A nanobody against a Paenibacillus DUF3343 protein

The starting design was a 113-residue nanobody, modelled with all three CDR loops and part of its framework against a DUF3343 domain-containing protein from Paenibacillus. All structures were computed, and each effect came from comparing predicted interfaces, not from measurement.

Target: MEEGEDMESGHANEELVMAFDSTQQALRAEMLMEYVGLDIDTCPTPKEITAGCALSIQFHSDNLEQVKSLVVTEHIEIKGIFCKQGAEYIIISIT

Starting binder: DVQLVESGGGLVQPGGSLRLSCAASESLSNFKLMAWYRQGPGEQRELVAVILSSGVTTYADSVKGRFTISRDNAKNMVYLLMSNLRPEDTAVYYCNRNNAEPWGQGTQVTVSS

Modelled complex:
């Protein structure tokens, strides 16, 4: 992992954001992802994402397939998975 | 202002295959993602496939297992390989870095029954 959270040039697609409409689902997702050993960070939901829950989960894009599988198998209700591109957040997956 | 040129569409029988191409006016390394979208007659444009600059891909459920997105950074091209085509895949296909302007003219795929 690179040091410094402000070193984003050149590595722009390494973190994805999973957003939620339910705080209970966000906390449940956090617990399940940590249980399976995924390296995640909780974060405030970016203002560019319209979602019902102010808590979102960041994870590395290399784990996207495992995260999607977990969402399906555990029936986690999500708003979507987003990729930041410039000042925008682009949805790349929904439940 | 990126310019996008889609090509490779055409008329194909059900079960057939096509490969769509997308040429971008800027280096693909400038974008964290590229995606294919499609719009059928009277429908809203929908996301079909995404490829991240890391090479990670994801697909809409309706096309998973039949479509493959790829990119060739040396040629500055994004591709969509479509297999086992069905009439419901009939649409104008667009590539873009998001679901917003600007759009290319798209490439028409028609799957005849």
């Amino acid at each position: 992992m690179e040091e410094g959270e402000d070193m984003e040039s050149g590595h722009a697609n390494e973190e994805l954001v999973m957003a939620f409409d339910s705080t209970q689902q966000a906390l449940r997702a956090e617990m399940l992802m940590e249980y399976v050993g995924l390296d995640i960070d909780t974060c405030p939901t970016p203002k560019e994402i319209t979602a019902g829950c102010a808590l979102s989960i960041q994870f590395h894009s290399d784990n996207l397939e495992q995260v999607k599988s977990l969402v399906v198998t555990e029936h986690i209700e999500i708003k979507g998975i987003f990729c930041k591109q410039g000042a925008e957040y682009i949805i790349i997956s929904i439940t | 202002d990126v310019q996008l040129v889609e090509s490779g569409g055409g008329l194909v029988q059900p079960g057939g295959s096509l490969r769509l191409s997308c040429a971008a006016s800027e280096s693909l390394s400038n974008f964290k993602l590229m995606a294919w979208y499609r719009q059928g007659p009277g429908e809203q444009r929908e996301l079909v496939a995404v490829i991240l600059s890391s090479g990670v891909t994801t697909y809409a459920d309706s096309v998973k297992g039949r479509f493959t997105i790829s990119r060739d950074n040396a040629k500055n091209m994004v591709y969509l390989l479509m297999s086992n085509l069905r009439p419901e895949d009939t649409a104008v296909y667009y590539c873009n870095r998001n679901n917003a302007e600007p759009w290319g003219q798209g490439t028409q795929v028609t799957v005849s029954s």

Numbering ran sequentially along each chain, not by an antibody scheme. Binder Leu33, Leu47 and Val50 covered a nonpolar strand surface formed by target Cys83, Ile90 and Ile92. Binder Val56 and Thr58 met a helix carrying target Leu64 and Lys68, while binder Arg97 in CDR3 formed a salt bridge with target Glu88.

The first step, p.Phe31Trp, enlarged a CDR1 residue that grazed target Gln85. It came out level in the prediction and was not adopted into the parent sequence, the best design so far. Tryptophan made the same marginal contact, apparently gaining nothing from its larger ring.

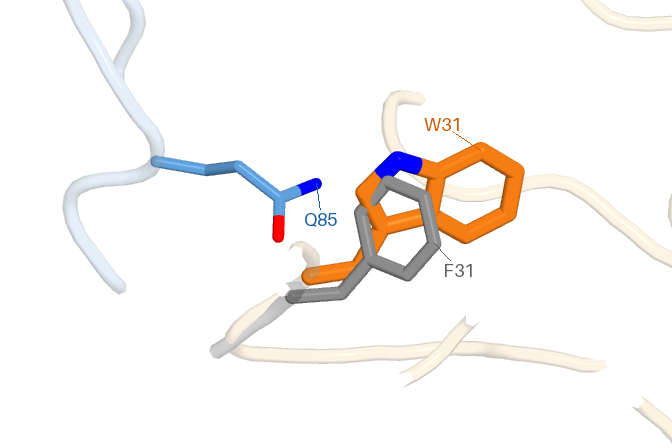
Binder p.Phe31Trp beside target Gln85, with the old side chain gray, the new one orange and the target blue. The close-ups each come from a single predicted structure, whose polar contacts are dashed; only those that persist from model to model count as bonds in the text.

In CDR2, p.Val56Thr replaced a valine resting on target Leu64. Expected affinity hardly moved, and valine stayed. Threonine kept the contact, probably because it has nearly the same branched shape.

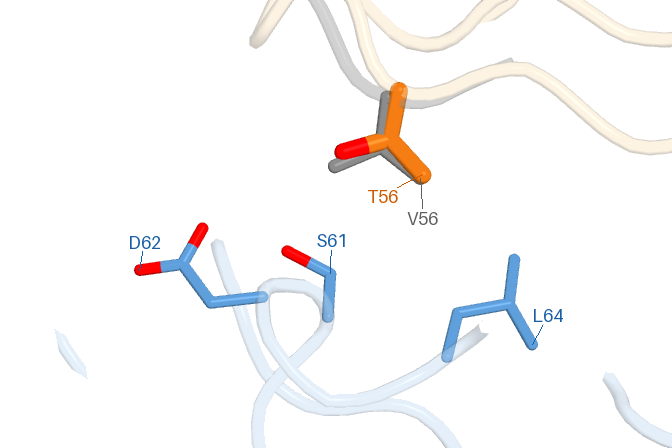
Binder p.Val56Thr with target Ser61, Asp62 and Leu64.

The change p.Leu52Val shortened a CDR2 leucine that lightly touched target Asn13, Leu16, Ser61 and Cys83. It came out far behind in the prediction. The binder could no longer be placed reliably, a loss that leucine's sparse contacts did not explain.

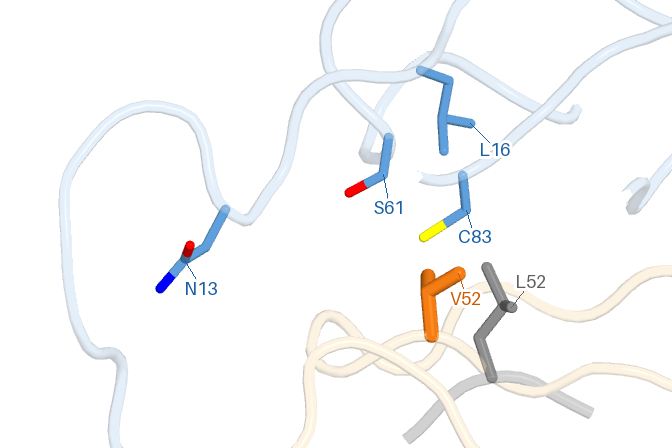
Binder p.Leu52Val with target Asn13, Leu16, Ser61 and Cys83.

Next, p.Thr58Ala trimmed a CDR2 threonine that lay against target Leu64 and Ile92 and hydrogen-bonded to target Lys68. This was expected to reduce affinity sharply. No dependable binding arrangement emerged, plausibly because alanine lacked both the hydroxyl and the bulk for those contacts.

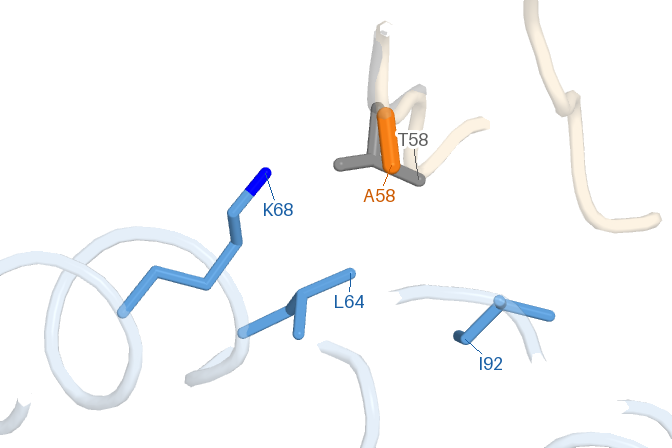
Binder p.Thr58Ala, overlaid on the parent pose, with target Leu64, Lys68 and Ile92.

In CDR1, p.Leu33Trp put a double ring where leucine had met target Cys83 and Ile90. The prediction left it far behind the parent sequence. Its position on the target became uncertain, suggesting too little room for tryptophan.

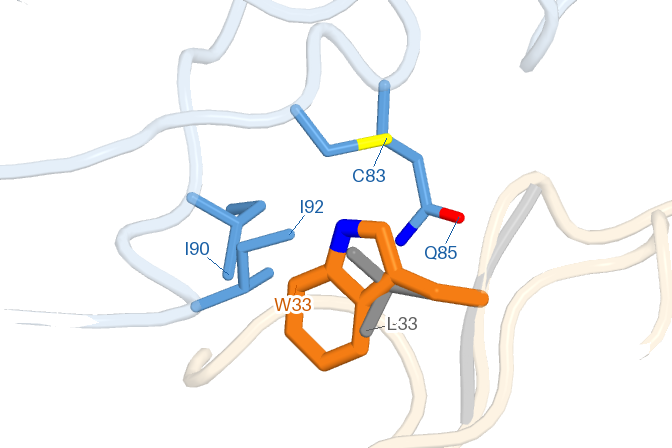
Binder p.Leu33Trp, overlaid on the parent pose, with target Cys83, Gln85, Ile90 and Ile92.

The change p.Leu33His offered the same target pair, Cys83 and Ile90, a smaller, polar ring. A large reduction in affinity was expected, so leucine remained. The complex was again poorly defined, perhaps because a rigid, polar group suited this greasy patch badly.

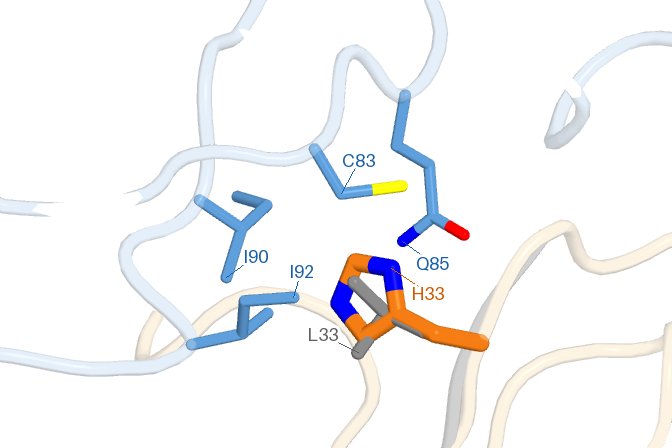
Binder p.Leu33His, overlaid on the parent pose, with target Cys83, Gln85, Ile90 and Ile92.

The next step, p.Ser54Trp, replaced a CDR2 serine that only brushed target Ser61. It came out ahead in the prediction and became the parent sequence. Tryptophan lay against target Glu14 and Ser61 and hydrogen-bonded to the latter, while binder Val56 also gained contact with that serine. The ring probably covered loop surface that a small residue could not reach.

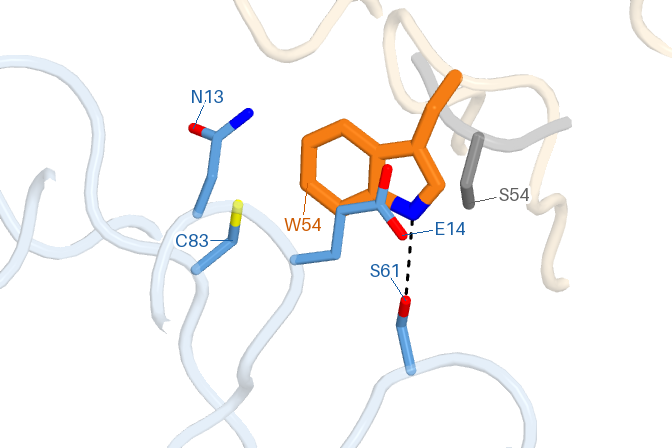
Binder p.Ser54Trp with target Asn13, Glu14, Ser61 and Cys83.

In CDR1, p.Lys32Arg exchanged a lysine that hydrogen-bonded to the backbone of target Asn13 and Lys84 and, through its own backbone, to target Gln85. The change was expected to enhance affinity and was carried forward. Arginine kept those bonds and added packing against Asn13, probably helped by its broad, flat guanidinium group.

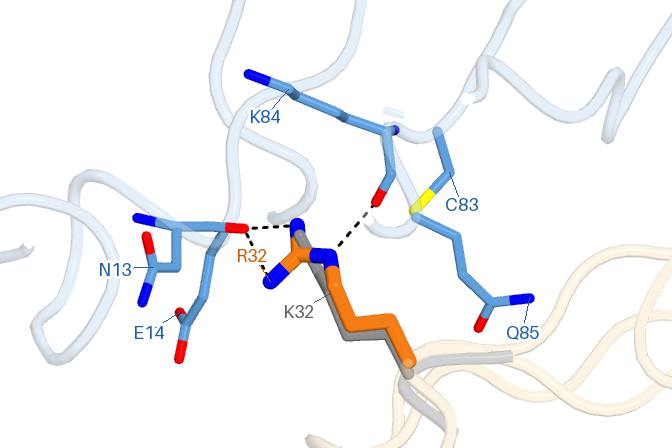
Binder p.Lys32Arg with target Asn13, Glu14, Cys83, Lys84 and Gln85.

With p.Leu52Phe, a ring replaced the binder leucine that by now rested on target Cys83. This variant fell far behind in the prediction. Phenylalanine reached target Leu16, Cys83 and Ile92, but binder Val50 lost its contact with Ile92, and binder Lys64 came near the like-charged target Lys68. Together with the valine result, this suggested a position closely fitted to leucine's shape.

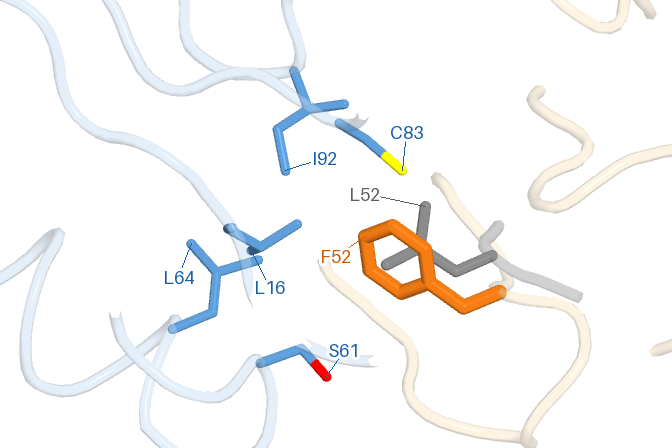
Binder p.Leu52Phe with target Leu16, Ser61, Leu64, Cys83 and Ile92.

The change p.Phe31Trp then recurred in the updated parent sequence, where phenylalanine still skimmed target Gln85. The prediction was essentially unchanged, and phenylalanine stayed. Tryptophan again remained at the fringe of the interface.

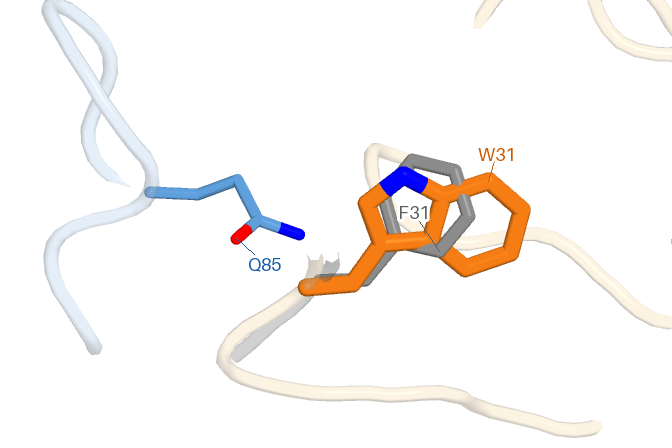
Binder p.Phe31Trp beside target Gln85.

Next came p.Thr58Tyr, at the binder threonine that touched target Leu64 and hydrogen-bonded to target Lys68. Affinity was expected to drop steeply. No trustworthy placement was found; tyrosine retained a hydroxyl but probably carried it too far out, on too bulky a side chain.

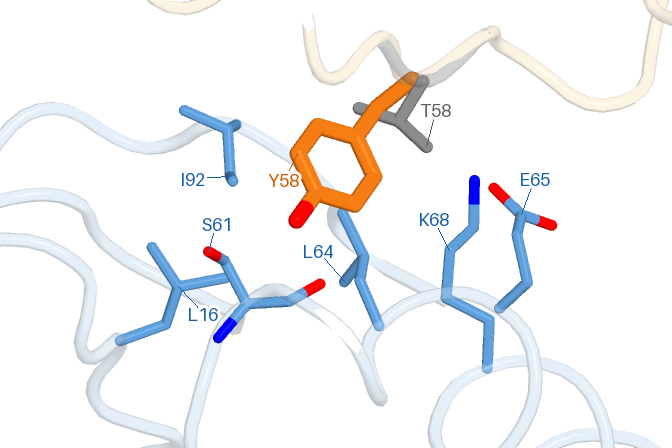
Binder p.Thr58Tyr, overlaid on the parent pose, with target Leu16, Ser61, Leu64, Glu65, Lys68 and Ile92.

The change p.Thr58Asp put a negative charge where threonine met target Leu64 and Lys68. It came out far behind in the prediction. Aspartate touched both and formed a salt bridge with Lys68, but binder Lys64 also approached that positive charge, and binder Leu52 lost target Cys83. The bridge apparently could not offset these shifts or the cost of partly burying a charge.

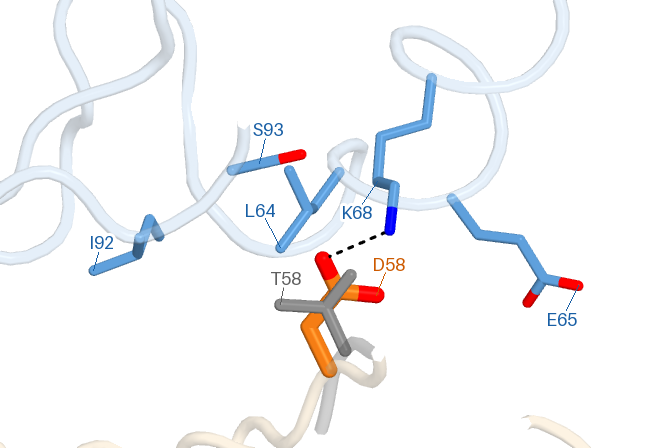
Binder p.Thr58Asp with target Leu64, Glu65, Lys68, Ile92 and Ser93.

In CDR2, p.Val56Gln lengthened a side chain that now leaned on target Ser61. This was expected to reduce affinity greatly, and the parent sequence stood. The binder's placement became unreliable. Since threonine had been tolerated earlier, length and shape seemed likelier causes than polarity alone.

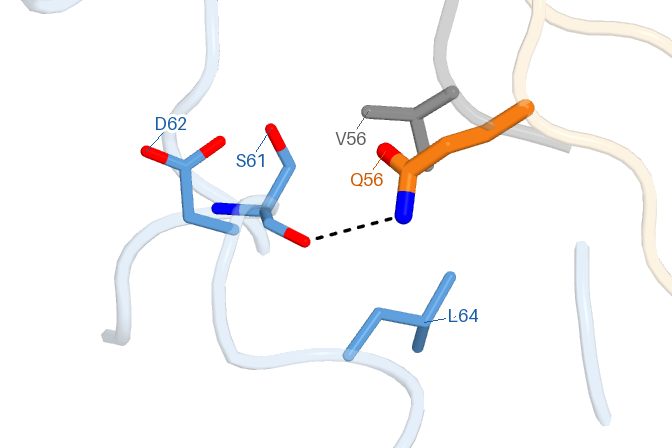
Binder p.Val56Gln with target Ser61, Asp62 and Leu64.

The change p.Leu33Val shortened the CDR1 residue lying on target Cys83 and Ile90. The prediction put it ahead, and it joined the parent sequence. Valine kept both contacts and added target Ile92. Binder Asn30 gained a backbone hydrogen bond to target Gln85, binder Arg32 reached target Cys83, and binder Leu52 moved from Cys83 to Ile92, although binder Asn98 lost its hydrogen bond to target Glu88. Unlike the rings tried here, a compact aliphatic group may have let the loops settle more closely.

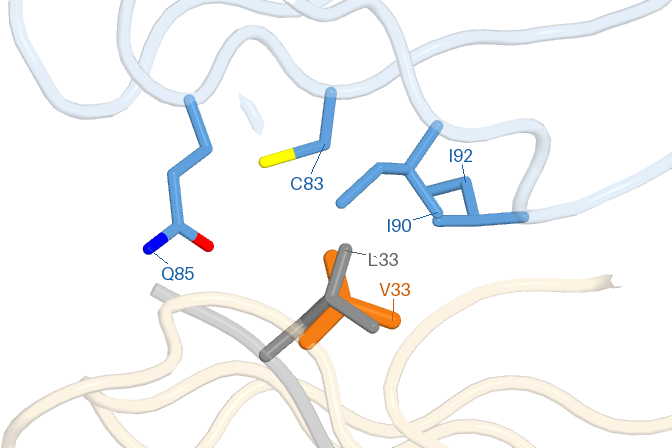
Binder p.Leu33Val with target Cys83, Gln85, Ile90 and Ile92.

Then p.Arg32Met replaced the binder arginine that bonded to the backbone of target Asn13 and Lys84 and lay against target Asn13, Cys83 and Gln85. The variant trailed far behind in the prediction. Methionine retained only the packing and backbone bond with Gln85. Binder Val33 gained a backbone bond to that glutamine as binder Asn30 lost one, and binder Trp54 lost contact with target Cys83. The likely deficit was the charged, hydrogen-bond-donating tip that lysine and arginine shared.

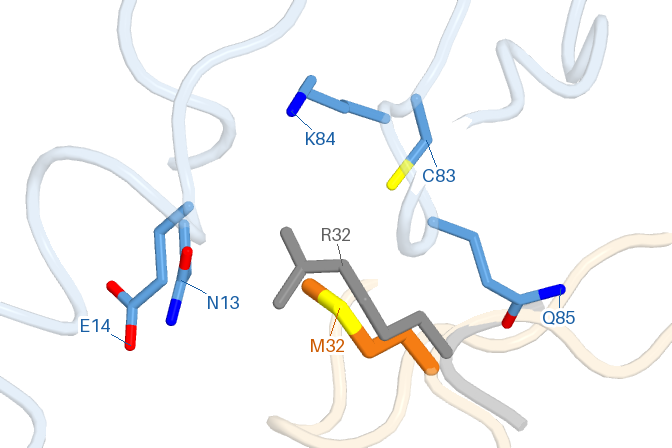
Binder p.Arg32Met with target Asn13, Glu14, Cys83, Lys84 and Gln85.

The change p.Thr57Arg placed a positive charge at a CDR2 position that scarcely reached target Glu65. Expected affinity was about the same, and threonine was retained. Arginine formed no salt bridge and stayed just as peripheral, which probably explained the tie.

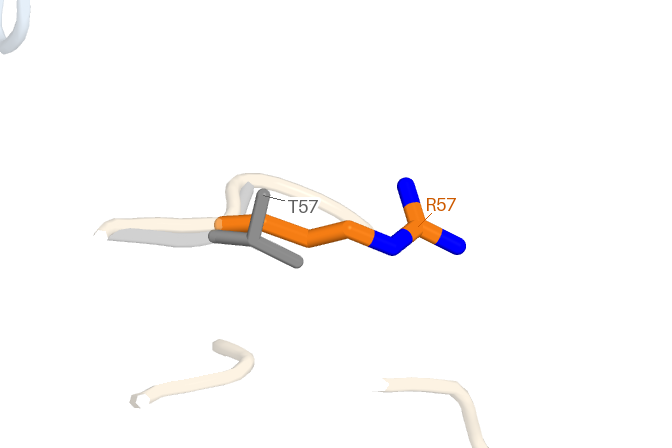
Binder p.Thr57Arg, with no target residue near enough to draw.

The best design overall combined p.Lys32Arg, p.Leu33Val and p.Ser54Trp. It came out far ahead of the starting design in the prediction, with a confidently modelled interface.

Final binder: DVQLVESGGGLVQPGGSLRLSCAASESLSNFRVMAWYRQGPGEQRELVAVILSWGVTTYADSVKGRFTISRDNAKNMVYLLMSNLRPEDTAVYYCNRNNAEPWGQGTQVTVSS

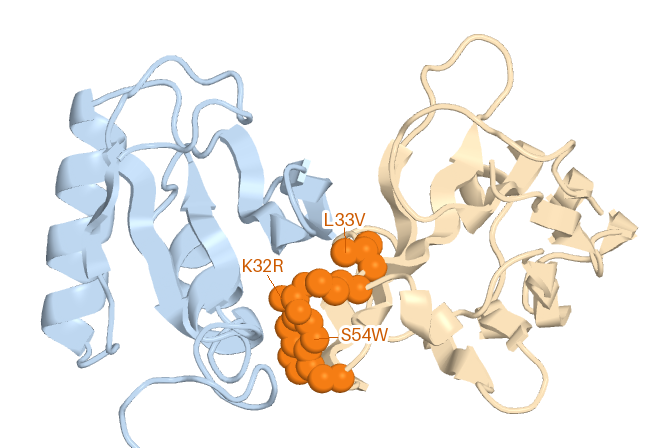
The final complex, with the target pale blue, the binder pale orange and the changed side chains as orange spheres.

Against this target, the predictions favored aliphatic cover for target Cys83, Ile90 and Ile92, supplied by binder Val33 and Leu52 alongside the unvaried Leu47 and Val50. Around that core they favored a long hydrogen-bond donor at binder position 32, best as arginine, tryptophan at 54 for the target's loops, a small branched residue at 56, and threonine at 58 against the helix. Salt bridges from binder Arg97 to target Glu88 and binder Lys64 to target Glu65 also appeared in the final model, though neither was probed.

The predictions disfavored tryptophan or histidine at binder position 33, a smaller or larger residue at 52, glutamine at 56, methionine at 32 and every replacement tried at 58, even one that made a salt bridge. Larger side chains at the peripheral positions 31 and 57 brought no predicted benefit.